Student: The target is an FAD-binding oxidoreductase from Pseudomonadota, possibly just one domain: MTPQKSDVLIIGGGFMGSSSAFFLRQHGRSVTLLERDQIGQYASGVNFGNVRRQGRFLGQLELSNRSWALWKRLPELIGEDLEFIPSGHMRVCYREDEIAELEAYAAAPEARELDLQVIRGKTLHERFPFLGPEVKGGSYAPHDGHANPRLAAPAFARAAIRAGARIEERTEVRRSTEGRRRVSRHHH

The starting minibinder is: RRRSDWLMISLPKNPDMTDEEARAEMLRILKGMIDYFKRRGRRPNPALFEDKDEDGDTEFYILFETR

Where do they meet?

Tutor: The binder's first strand pairs with the target backbone at G88, M90 and V92. Its helix covers target Y94 and F130, and its third strand faces target R52 and H146. All structures and binding changes here are computed by a model, not measured. We compare each variant with the reference, the best design so far.

Student: What happens with the binder swaps P12→T/F37→Y/E54→R/Y61→K?

Tutor: Originally, P12 touches target R91, F37 touches target F130, E54 pairs with target R56, and Y61 meets target N47 and R52. Predicted affinity is about the same. T12 gains backbone hydrogen bonding to target V92, but R54 loses the salt bridge and K61 puts positive charge beside target R52. These effects may cancel.

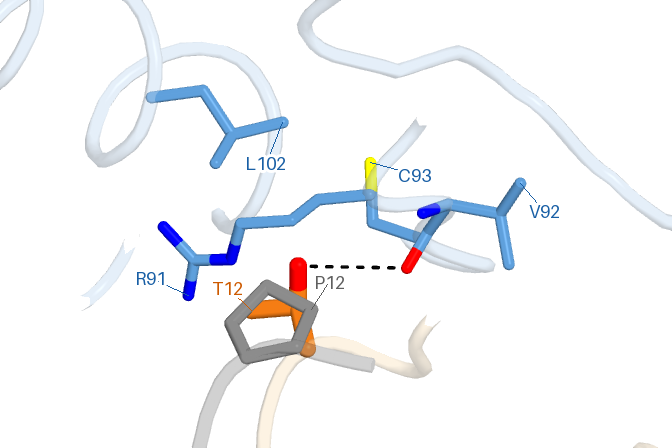
P12→T beside target R91, V92 and C93, with the old side chain gray, the new orange and the target blue. Dashes in these pictures mark polar contacts in a single prediction; the text counts only contacts that most of the models share.

Student: And R3→Y?

Tutor: R3 hydrogen-bonds to the backbone of target F84. The predicted effect is neutral. Y3 leans on target I85 instead, apparently an even trade.

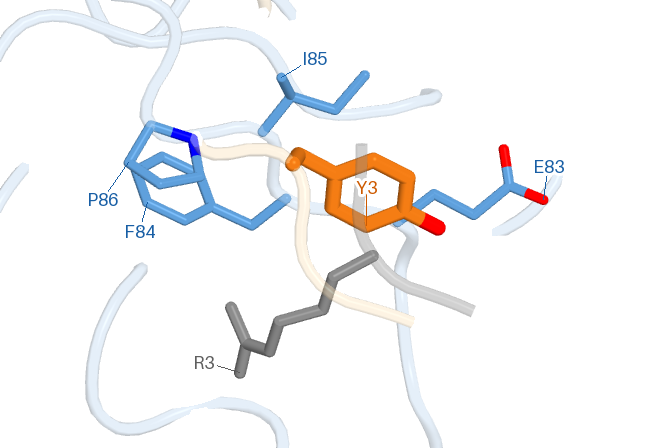
R3→Y near target F84 and I85, with the old binder overlaid on the new pose.

Student: How about R3→F/W6→E/I9→F/Y36→M?

Tutor: Besides R3's bond, this involves W6 against target I85 and H146, I9 against target V92 and F130, and Y36 against target P129 and F130. Predicted binding hardly changes, though the pose shifts. F9 settles among target M90, F128, F130 and L131, and M36 keeps the tyrosine's partners. This greasy patch seems to accept different shapes.

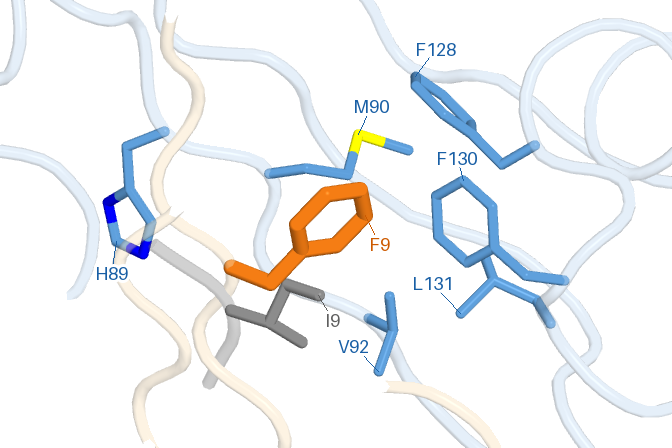
I9→F among target M90, F128, F130 and L131.

Student: What does L7→R/I9→K/F49→L/E59→Y do?

Tutor: L7 lies against target G88, F128 and F130, with I9 nearby. F49 has no stable partner, and E59 forms a salt bridge with target R52. This variant is predicted to bind far worse. No reliable pose emerges, so its contacts are unknown. Burying charges in a hydrophobic patch is a plausible cause, but no swap is isolated.

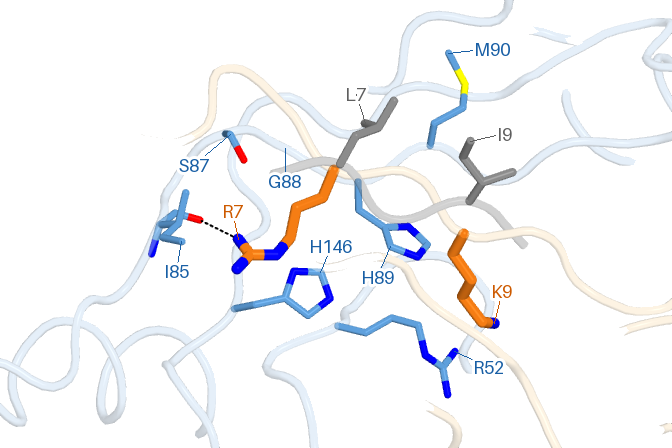
L7→R/I9→K with target G88, H89 and M90.

Student: And R1→D?

Tutor: R1 makes no lasting contact with the target. Predicted affinity holds steady. D1 makes none either, which probably explains why reversing the charge matters little.

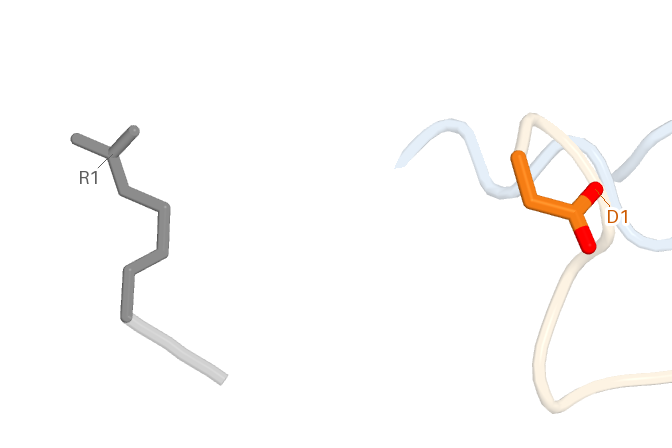
R1→D, with the old binder overlaid on the new pose and no target residue close enough to draw.

Student: Then R1→K/I9→V?

Tutor: R1 is free, while I9 touches target V92 and F130. Again, predicted affinity is essentially unchanged. V9 meets target V92 and L131, so a smaller hydrophobic residue seems adequate.

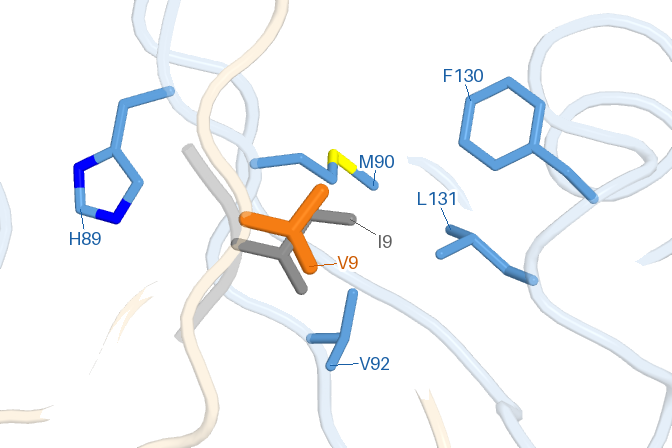
I9→V near target V92, F130 and L131.

Student: What about R3→K/S4→H?

Tutor: R3 has its bond to target F84, and S4 has no regular partner. The variant is predicted to bind about as well. K3 only grazes target I85 and P86, and H4 stays free, suggesting this end contributes little.

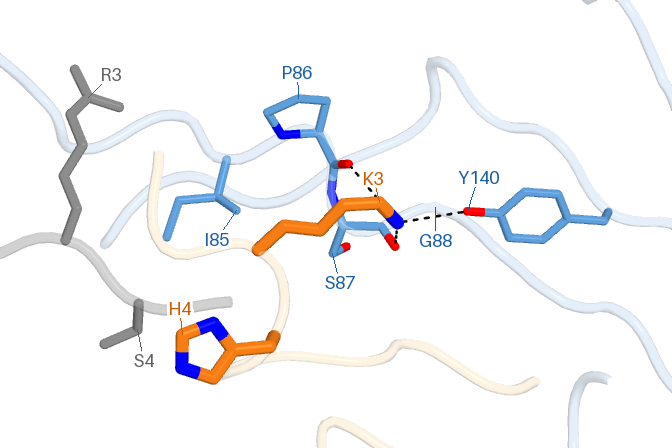
R3→K/S4→H near target I85 and P86, with the old binder overlaid on the new pose.

Student: And R3→E/L7→M?

Tutor: R3 reaches target F84, and L7 sits against target G88, F128 and F130. The predicted effect is negligible. E3 loses contact, while M7 touches target F128 and Y140, plausibly preserving leucine's hydrophobic role. The starting design remains the reference.

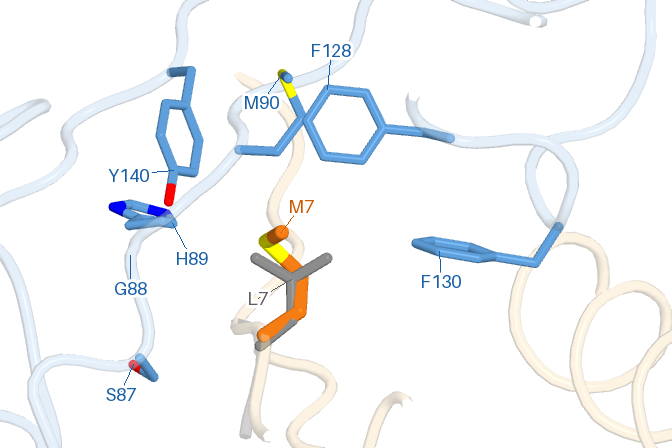
L7→M near target F128, F130 and Y140.

Student: What happens with Y61→F?

Tutor: Y61 rests on target R52 and hydrogen-bonds to the backbone of target N47. The swap is predicted to boost binding, so it enters the reference. F61 gives up that bond but stays on R52, and binder F49 and D51 now reach target N50. Removing the hydroxyl may let this region settle more closely.

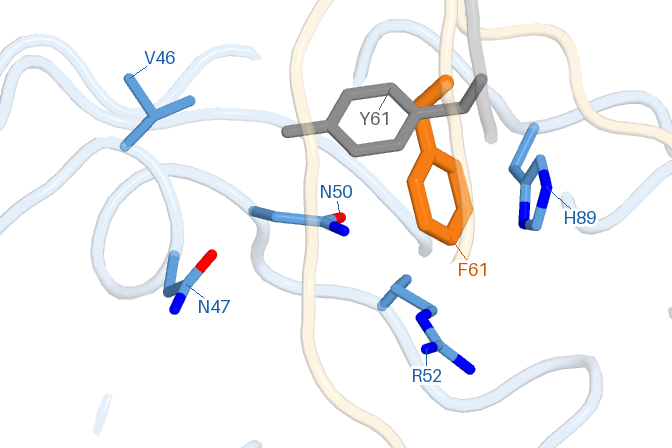
Y61→F beside target N47, N50 and R52.

Student: How does L7→E/F61→W fare?

Tutor: In this reference, L7 nestles among target M90, F128, F130 and Y140, and F61 rests on target R52. Predicted affinity decreases sharply. E7 finds a salt bridge with target R127 but keeps only F130 of its old partners. W61 moves to target N50 and H146, while binder F49 and D51 lose N50. The charge, the larger ring or both could be responsible.

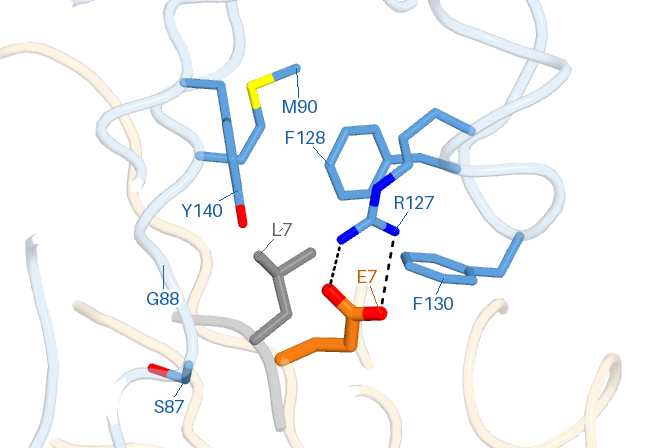
L7→E near target R127, F128 and F130.

Student: And D51→Q?

Tutor: D51 touches target N47, hydrogen-bonds to target N50 and forms a salt bridge with target R52. Predicted affinity barely moves. Q51 retains only N47, so those polar bonds seem dispensable, perhaps because water competes for them.

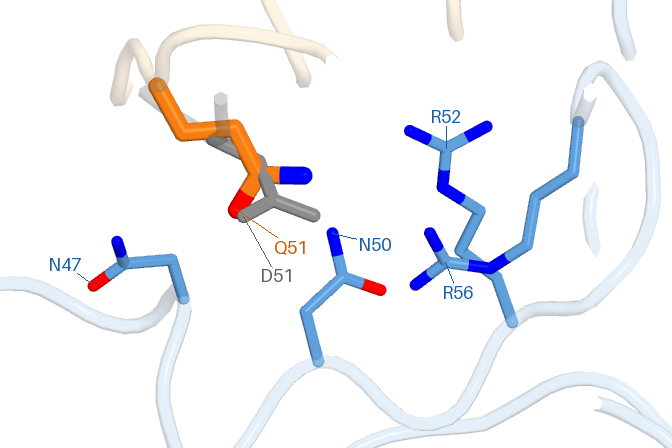
D51→Q near target N47, N50 and R52.

Student: What about M8→I/L11→F?

Tutor: M8 pairs its backbone with target G88 and M90 and touches target N50, R52 and H89. L11 touches target V92. Predicted affinity is higher, and both swaps join the reference. I8 keeps the pairing and lies against target H89 and G145, while F11 spans target V92 and Y94. Isoleucine's preference for strands and the ring's broader surface could each help.

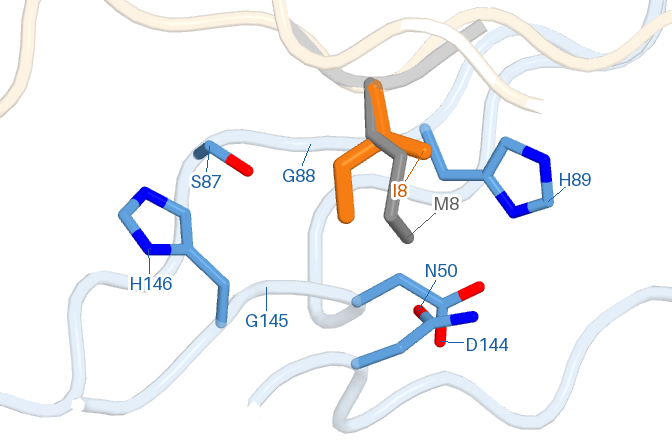
M8→I near target G88, H89 and G145.

Student: And K52→E?

Tutor: Binder K52 hydrogen-bonds through its backbone to target R52. No real change in binding is predicted. E52 keeps that bond, which needs no particular side chain.

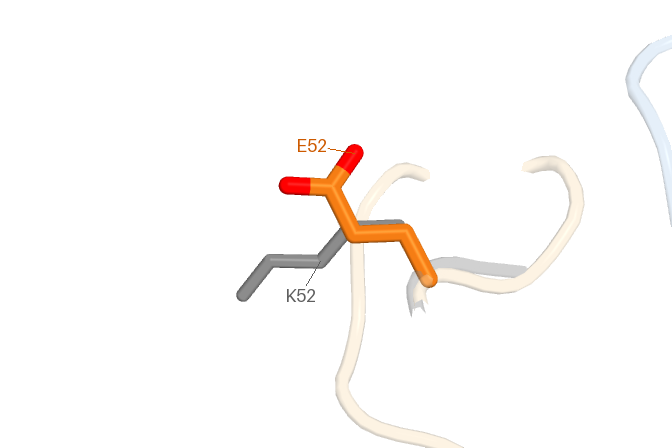
K52→E, with no target residue close enough to draw.

Student: What does L63→F do?

Tutor: L63 sits against target H146. The predicted effect is negative, so leucine stays. F63 turns to target F48 and N50, and salt bridges from binder D51 to target R52 and binder E59 to target R91 disappear. The ring may be too bulky here.

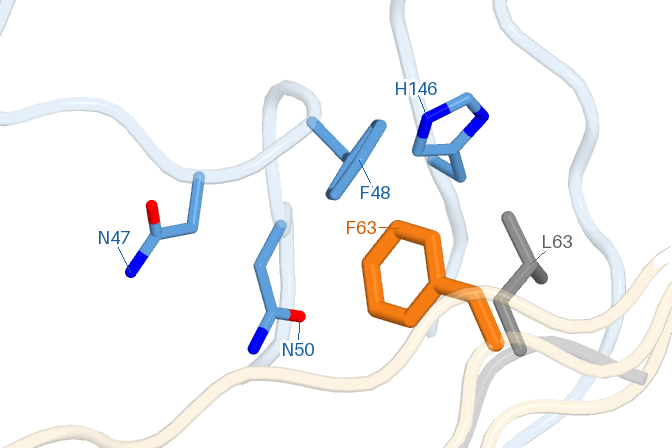
L63→F near target F48, N50 and H146.

Student: And P12→N?

Tutor: P12 touches target R91. This swap is predicted to diminish binding and is dropped. N12 hydrogen-bonds to target R91 and pairs its backbone with target V92, yet binder F11 loses contact with V92 and binder F49 with target N50. Those losses may outweigh the new bonds, though the contacts don't settle it.

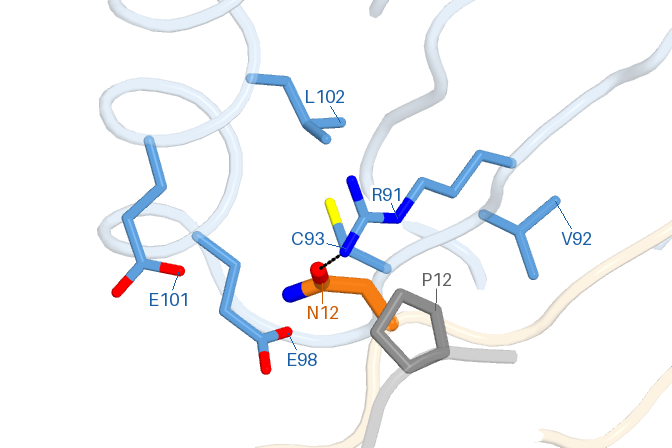
P12→N beside target R91, V92 and C93.

Student: How about P12→M/E25→R/F49→A/E54→N?

Tutor: P12 touches target R91, E25 target Y94, and F49 target N50. E54 meets target G55 and F57 and pairs with target R91. Predicted affinity increases, and all these swaps are kept. M12 bonds to the backbone of target V92 and reaches target C93, E98, E101 and L102. R25 lies against target Y94 and the oppositely charged E134, A49 touches target F48, and N54 hydrogen-bonds to target Q60. Threonine and asparagine also made the V92 bond, so methionine's reach may matter more, but no swap can take sole credit.

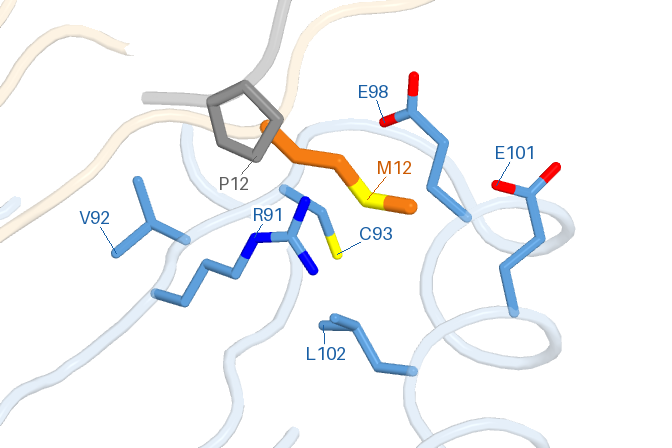
P12→M among target V92, C93, E98, E101 and L102.

Student: Which design is best overall?

Tutor: The one carrying M8→I/L11→F/P12→M/E25→R/F49→A/E54→N/Y61→F. It is predicted to bind far better than the start, with a confidently modelled interface.

Its sequence is: RRRSDWLIISFMKNPDMTDEEARARMLRILKGMIDYFKRRGRRPNPALAEDKDNDGDTEFFILFETR

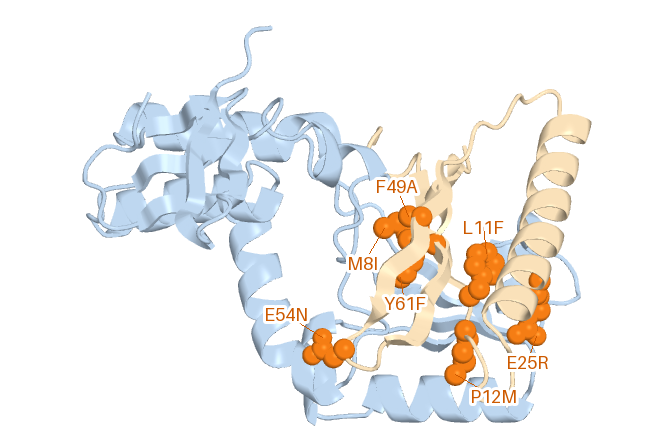
The final complex, with the target pale blue, the binder pale orange and the changed side chains as orange spheres.

Student: So what does this target want?

Tutor: The predictions favor a strand whose positions 8, 10 and 12 pair with target G88, M90 and V92. Hydrophobic side chains at binder 7 and 9, backed by M33, Y36 and F37, cover the target patch around F128, F130 and L131. Binder I8, F11 and M12 suit the strand, and R25 suits target E134, though each was tested only alongside other swaps. The clearest single preferences are phenylalanine over tyrosine at binder 61, against target R52, and leucine over phenylalanine at 63, against target H146. Binder positions 1, 3, 4 and 52 appear tolerant.

The predictions argue against asparagine at 12 and, less certainly, charges at 7 or 9 and tryptophan at 61. They also caution against adding a hydrogen bond or salt bridge at the expense of the surrounding packing.